Q: The target is 5-formyltetrahydrofolate cyclo-ligase from a Bacteroidales bacterium.

Target sequence: MDNLKIKELKDKKTARKYIKQLINNINPDSREKKASQVWDRVSLHPRFRNAKVVMTYWSFGDELPSHDFVLNWSFQKIILLPRIDGDNIVPVRFMGMEYMSIANKYGIIEPVGDPWQDYDKIDLVLVPALAYDHNGHRLGRGKGYYDRFLKKLNAYTIGIAFEEQILDYIPYDDNDVKIDEVIFYQPLRYIFISISL

Starting nanobody, numbered sequentially like the target: QVKLQQSGGGLVQPGGSLRLSCAASESILSYVNSGWYRQAPGNQRELVATIDSAGAANYADSVKGRFTISRDNAKNTVYLQMNNLEPGDTAVYYCNLVDFISYDEAEQYWGQGTQVTVSS

Predicted complex (target, then binder):
């Protein structure tokens, strides 16, 4: 078990690259199954089941895959996705793939449409990050987009992660916004014999 | 270090087809965004198509309906199928992988380039 603590690394770029390596070492054949198991837990969570307006994300790169979750639930819920607006993100309703477009030189895809303005109606935010701890702290991908966005809301917040993204401790300061919960999946469904042995 | 090896270009008549390949030296396509760019003489390099780590594709308007980007994760290879080629498609084609550090910071890897010539 890798119990790396962020404060043991020289700087945030080094920390992010190291954690990306842990994520990239997930067996590609099991990655999609692991993600599906995390989303299954989200789909059964009371805060999600009762939510009408859910902000989530459209995964890129090594993020936990979210596309099927967005597609599957967009028929039953209002799904909001982030769009970069200067130094901030704004929520925009997912209206189907025809209303997604390339947003920057790196090929990131973002929703087309007017920004969602009714922040009070956002019931739940599913938050991406590189890492989380058990106290709700996050290591973001940089620039503080979610920290600034979440300060504008009173919505419940759930971090979405592979188990490899869960650390013992993540350093934080007054600018960092805690999330309420982290959902991940551990394949410990089989009771270990340490109880029975 | 990730290395990209391209193949599959050449000379073709208008209306013809070509398939470009880009093989990565490491198993990373599930974790990066991939793309194809092209550069004609005297022009800036322009984006042609992208395929993200989840397999979702996007295209420049000039190639929609004619080009298809795809990938084979088991072979670590990204493809560009080019149909109904026109003389305006003549360019050097470059494959690209994008390994994001943040929303606006990434490491990029480029193939060596493949010439496509559509002559009439």
């Amino acid at each position: 078990m890798d119990n790396l603590k962020i404060k043991e690394l020289k700087d945030k770029k080094t920390a992010r690259k190291y954690i990306k390596q842990l994520i990239n070492n997930i067996n590609p054949d099991s990655r999609e199954k692991k993600a599906s198991q995390v989303w299954d837990r989200v789909s059964l969570h009371p805060r999600f089941r009762n939510a009408k307006v859910v902000m989530t994300y459209w995964s890129f790169g090594d993020e936990l895959p979210s596309h099927d979750f967005v597609l599957n639930w967009s028929f039953q819920k209002i799904i909001l996705l982030p769009r970069i607006d200067g130094d901030n993100i704004v929520p925009v309703r997912f209206m189907g793939m025809e209303y997604m477009s390339i947003a920057n030189k790196y090929g990131i895809i973002e929703p087309v449409g007017d920004p969602w303005q009714d922040y009070d109606k956002i019931d739940l935010v599913l938050v991406p990050a590189l890492a989380y701890d058990h106290n709700g702290h996050r290591l973001g991908r940089g620039k503080g987009y979610y920290d600034r966005f979440l300060k504008k809301l009173n919505a419940y917040t759930i971090g979405i992660a592979f188990e490899e993204q869960i650390l013992d401790y993540i350093p934080y300061d007054d600018n960092d916004v805690k999330i309420d919960e982290v959902i991940f999946y551990q394949p410990l469904r089989y009771i270990f014999i340490s109880i029975s042995l | 270090q990730v290395k990209l090896q391209q193949s599959g270009g050449g000379l073709v008549q208008p209306g013809g087809s070509l398939r470009l390949s880009c093989a990565a030296s490491e198993s990373i396509l599930s974790y990066v965004n991939s793309g194809w760019y092209r550069q004609a003489p005297g022009n800036q390099r322009e984006l042609v198509a992208t395929i993200d780590s989840a397999g979702a594709a996007n295209y420049a308007d000039s190639v929609k309906g004619r080009f298809t980007i795809s990938r084979d994760n088991a072979k670590n290879t990204v493809y560009l199928q080019m149909n109904n080629l026109e003389p305006g498609d003549t360019a050097v084609y470059y494959c690209n992988l994008v390994d994001f550090i943040s929303y606006d910071e990434a490491e990029q890897y480029w193939g060596q380039g493949t010439q496509v010539t559509v002559s009439s």

A: All structures and effects on binding here are computed, not measured, and may be mistaken.

Q: What do the binder edits D52->V, A54->R and E105->D do in round one?

A: The design ranks far lower, so the start remains the template. Binder A54 in CDR2 rests against target H67, while binder D52 and E105 only graze the target. Arginine may be too bulky there, but the variant has no reliable pose to confirm it.

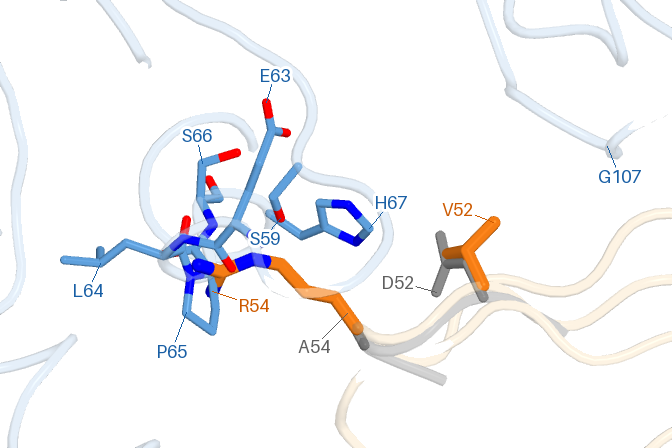
A54->R and D52->V overlaid on the earlier pose near target S59 and H67, with old side chains gray, new ones orange and target residues blue. Throughout, dashed lines are the polar contacts of just the one model drawn; the discussion ignores those that don't recur across predictions.

Q: What about S27->F with S53->R?

A: The predicted effect is negative. Binder S27 has no stable contact, but S53 sits against target G61 and hydrogen-bonds to its backbone. The new pose is uncertain; a long arginine plausibly cannot fit so close to the main chain.

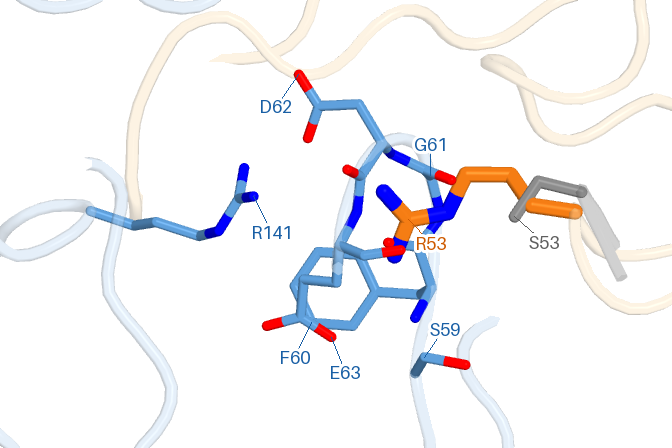
S53->R overlaid on the earlier pose, near target F60, G61 and D62.

Q: And Y31->I, D52->R and S53->H?

A: By the model, this variant is far less likely to bind. Binder Y31 in CDR1 lies against target N24, R31 and D62. Isoleucine may cover less of that patch and histidine may crowd target G61, though no dependable pose emerges.

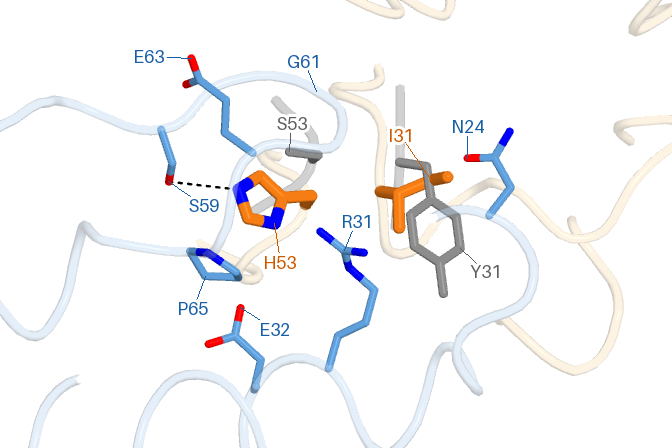
Y31->I and S53->H near target N24, R31 and G61.

Q: How do N33->D, Y103->M and D104->N fare?

A: They rank far lower. In the template, binder N33 hydrogen-bonds to the target G61 backbone, binder Y103 meets target F60 and Y145, and binder D104 forms a salt bridge with target K143. The variant cannot be placed reliably, but removing both a ring and a charge from CDR3 could explain the loss.

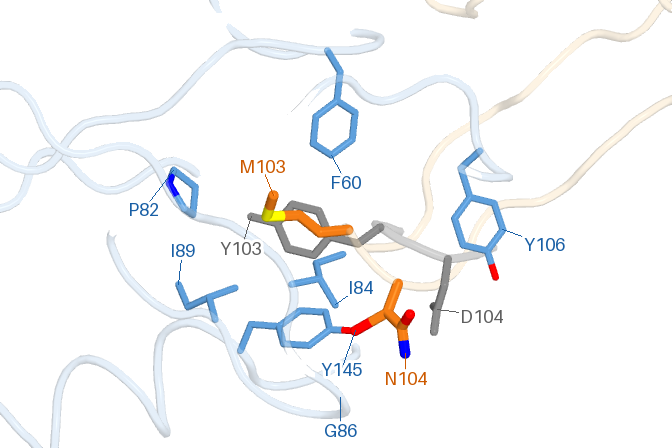
Y103->M and D104->N near target F60, Y106 and Y145.

Q: What comes of N58->L, Y103->F and Q108->N?

A: The design ranks higher and becomes the template. Binder L58 keeps the contacts with target I102 and I109 and adds M100 and S101, a largely greasy patch that should suit leucine. Binder F103 leaves target F60, stays on Y145, and gains I84, Y106, I108, K143 and R141, including a backbone hydrogen bond to R141. Binder N108 loses glutamine's contact with target Y106. No single edit can be credited.

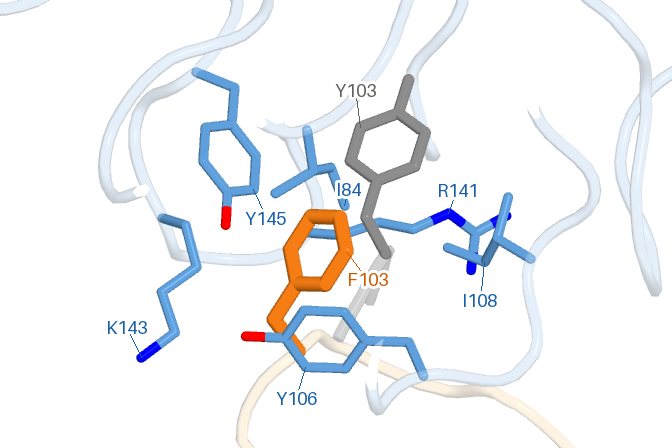
Y103->F with the old binder overlaid on the new pose, among target I84, Y106, R141 and Y145.

Q: From there, what about Y31->R, A56->F and F103->Y?

A: The predicted effect is positive, and all three carry forward. Binder F56 reaches target M97, where alanine only brushed W58 and H67. Binder R31 gains a hydrogen bond to target N24, although it sits near the like charge of target K20. Binder Y103 keeps most of phenylalanine's contacts, losing target I84 and I108. The added packing and hydrogen bond may outweigh those costs.

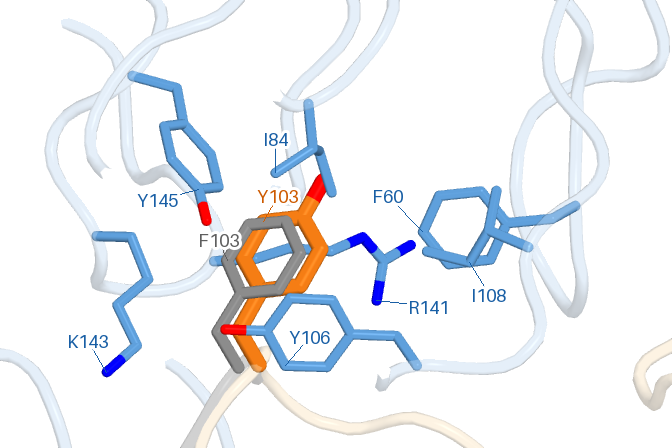
F103->Y among target Y106, R141, K143 and Y145.

Q: What happens with F100->V, Y103->E and D104->L?

A: Binding becomes far less likely, by the model. In the template, binder F100 and Y103 together cover target F60, Y106, I108 and Y145. No trustworthy pose results, but the edits presumably strip this hydrophobic packing along with the salt bridge to target K143.

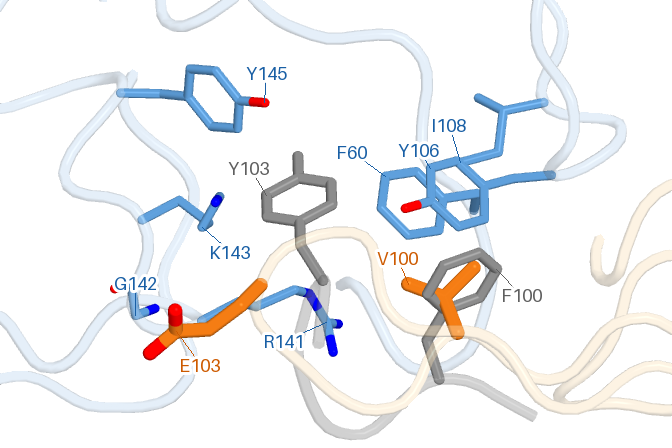
Y103->E and F100->V near target F60, Y106, I108 and Y145.

Q: And S53->T with E105->W?

A: The pair ranks far lower. Binder E105 only skims target K13 and K17, while binder S53 hugs target G61. Threonine's extra methyl may crowd that backbone, or tryptophan may suit the lysines poorly. Without a settled pose, the cause stays open.

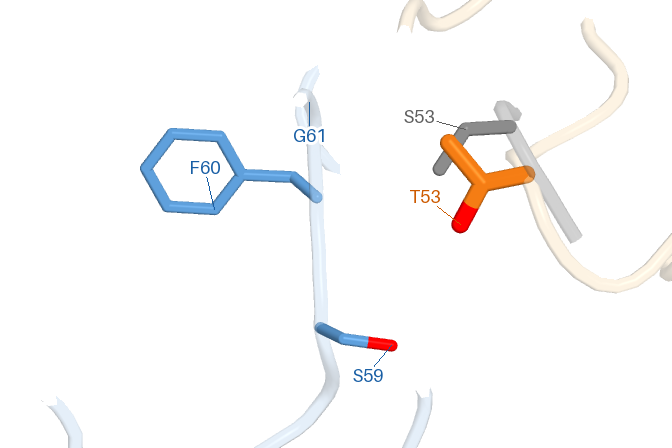
S53->T beside target S59, F60 and G61.

Q: Round nine brings D52->T, L58->N and S102->G. What follows?

A: The predicted effect is strongly negative. Binder D52 and L58 both touch target I109, and binder S102 leans on target R141. Asparagine may weaken the hydrophobic contact and glycine may loosen CDR3, though the variant's placement is unresolved.

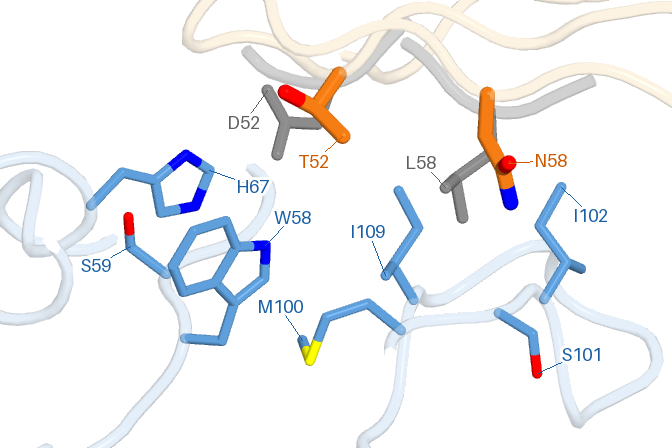
L58->N and D52->T near target H67, I102 and I109.

Q: What about N33->D with F100->M?

A: This design is more likely to bind, by the model, and is the new template. Binder D33 keeps the hydrogen bond to target G61. Binder M100 gives up target Y106 and I108, retains F60 and a backbone hydrogen bond to K20, and adds another to R141. Flexible methionine may let the loop settle better. N33->D also appears in round four, so that loss may owe more to its companion edits.

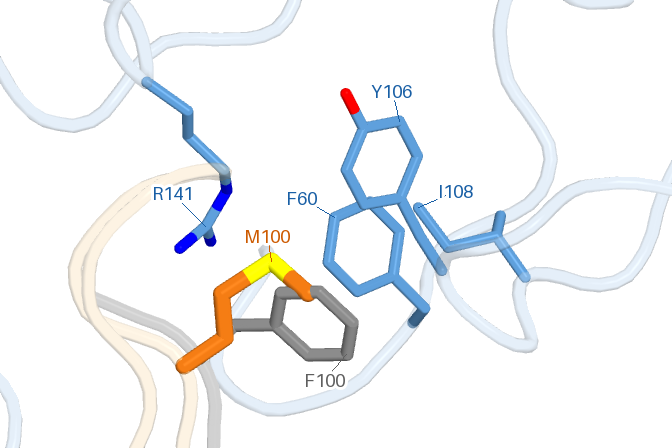
F100->M near target F60, Y106, I108 and R141.

Q: How do F56->L, L58->R and D104->G compare?

A: They rank far below the template. There, binder F56 and L58 cover target M97, M100, I102 and I109. The new pose is unreliable, but a charge would probably sit badly on this nonpolar patch, and glycine cannot form the salt bridge to target K143.

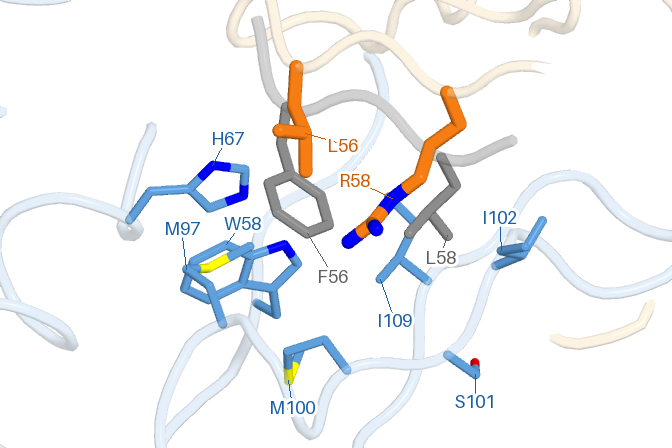
L58->R and F56->L near target M97, M100, I102 and I109.

Q: And S27->I, S53->F and M100->E?

A: The predicted effect is large and negative. Binder S27 hardly reaches target P28, so suspicion falls elsewhere: phenylalanine removes the hydroxyl that bonds to target G61, and glutamate puts a charge where methionine meets target F60. No firm pose tests either idea.

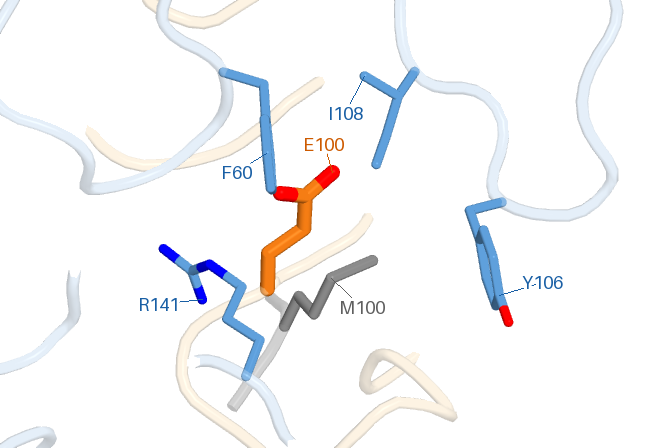
M100->E overlaid on the earlier pose, near target F60 and R141.

Q: What do S27->N and D52->T do?

A: They rank higher and join the template. Binder N27 now rests on target P28, and binder T52 touches target H67 where aspartate touched I109. Binder D33 gains target F60 and binder L58 gains target M100, while binder E105 loses a salt bridge to target K17. A closer overall fit may be the reason. D52->T, also part of round nine, is evidently tolerated here.

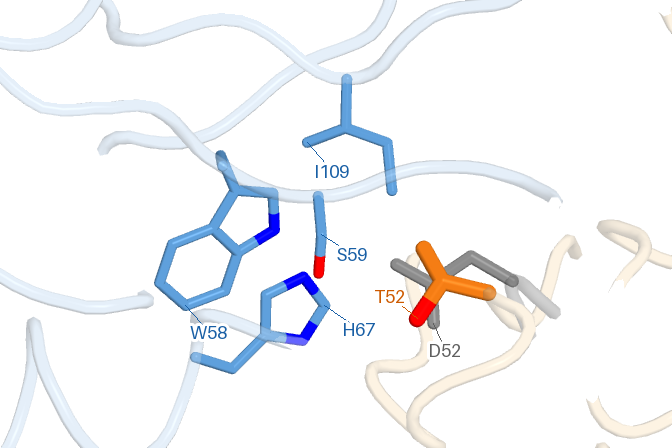
D52->T among target W58, S59, H67 and I109.

Q: What about D33->V with L58->Y?

A: By the model, the variant is much less likely to bind. Valine cannot make binder D33's side-chain hydrogen bond to target G61, and tyrosine may be too large for leucine's place against target I102 and I109. The new contacts cannot be read reliably.

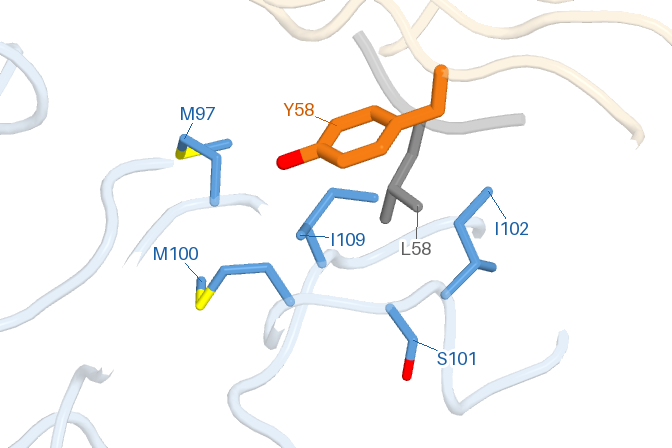
L58->Y near target M100, S101, I102 and I109.

Q: And D33->E with D104->S?

A: This ranks lower. Binder E33 keeps aspartate's contacts with target F60 and G61, but binder S104 only grazes target K143, and binder S30 slips off target P28. The missing salt bridge is a plausible cause, though the longer glutamate may contribute.

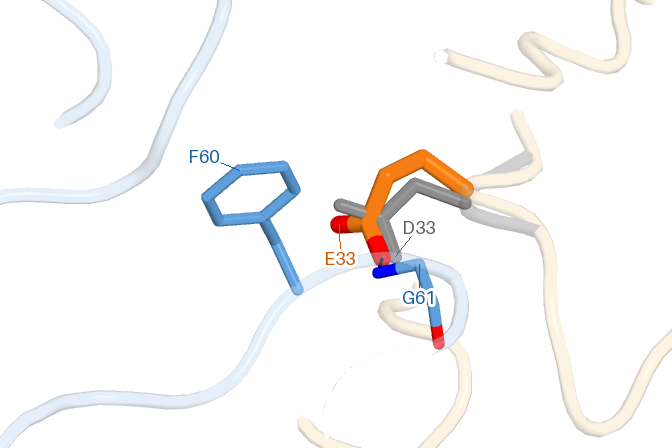
D33->E beside target F60 and G61.

Q: How about R31->F, F56->A and M100->F?

A: The predicted effect is strongly negative. Binder F31 adds target P28 and R31 but drops the hydrogen bond to N24. Binder A56 touches target W58 and H67, losing M97, M100 and I109. Binder F100 gains target I108, yet both it and binder I101 lose backbone hydrogen bonds to target R141. The losses seem to outweigh the added packing.

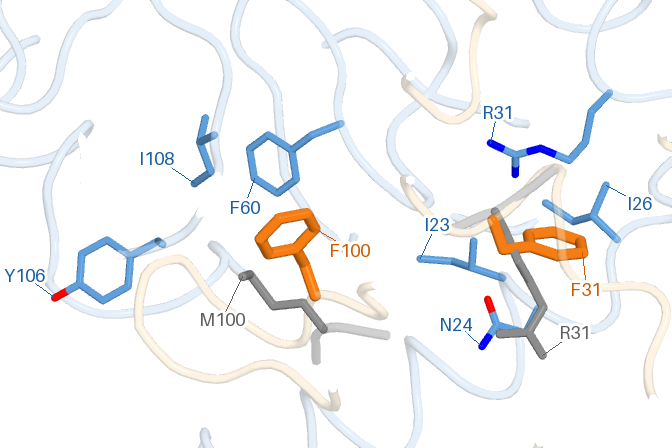
R31->F and M100->F near target N24, R31, F60 and I108.

Q: What happens with F56->W and Y103->E?

A: The design ranks far lower. Binder W56 lies on target W58 and H67, away from M97, M100 and I109. Binder E103 keeps only target Y145, and binder I101 loses its packing against target R16 and K20. Both CDR2 and CDR3 appear less well seated.

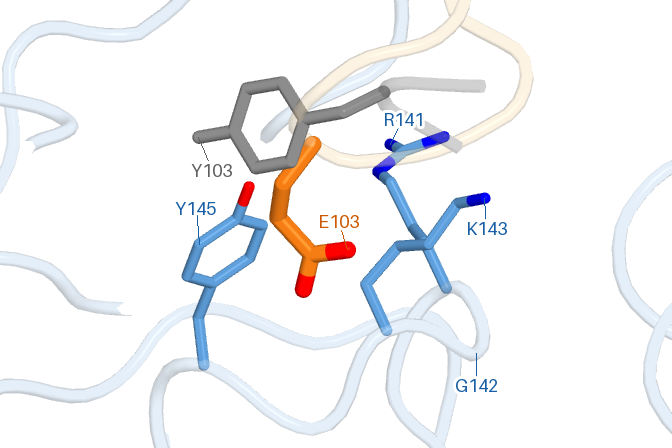
Y103->E with the old binder overlaid on the new pose, near target R141, K143 and Y145.

Q: Which design ranks highest overall?

A: The template from round thirteen, which ranks far above the start and has a confidently predicted interface. It carries S27->N, Y31->R, N33->D, D52->T, A56->F, N58->L and F100->M.

Final sequence: QVKLQQSGGGLVQPGGSLRLSCAASENILSRVDSGWYRQAPGNQRELVATITSAGFALYADSVKGRFTISRDNAKNTVYLQMNNLEPGDTAVYYCNLVDMISYDEAENYWGQGTQVTVSS

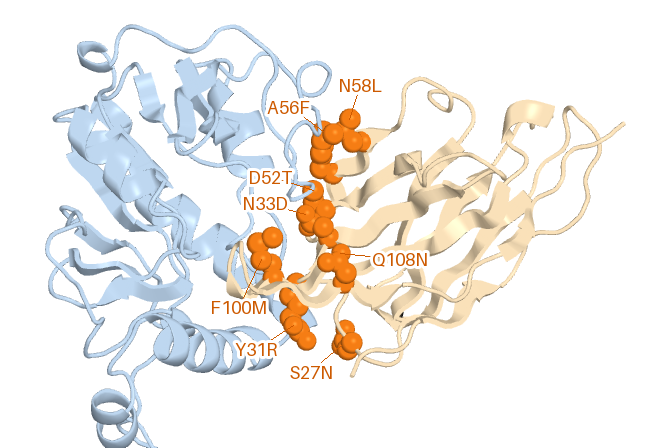
The final complex, target pale blue and binder pale orange, with side chains that differ from the start as orange spheres.

Q: What does this target want from a binder?

A: The edits come in groups, so each preference is an inference. In the binder's CDR3, the predictions favor an aromatic ring at 103 against target Y106 and Y145, aspartate at 104 for target K143, and methionine at 100 on target F60, with the loop's backbone bonded to target R141.

In CDR2, they favor phenylalanine at 56 and leucine at 58 on the target's methionine and isoleucine patch, and a small serine at 53 against target G61. In CDR1, they favor hydrogen-bonding side chains at 31 and 33, facing target N24 and G61.

They disfavor designs that enlarge binder 53, put a polar or bulky residue at 58, place glutamate at 100 or 103, or remove the charge at 104.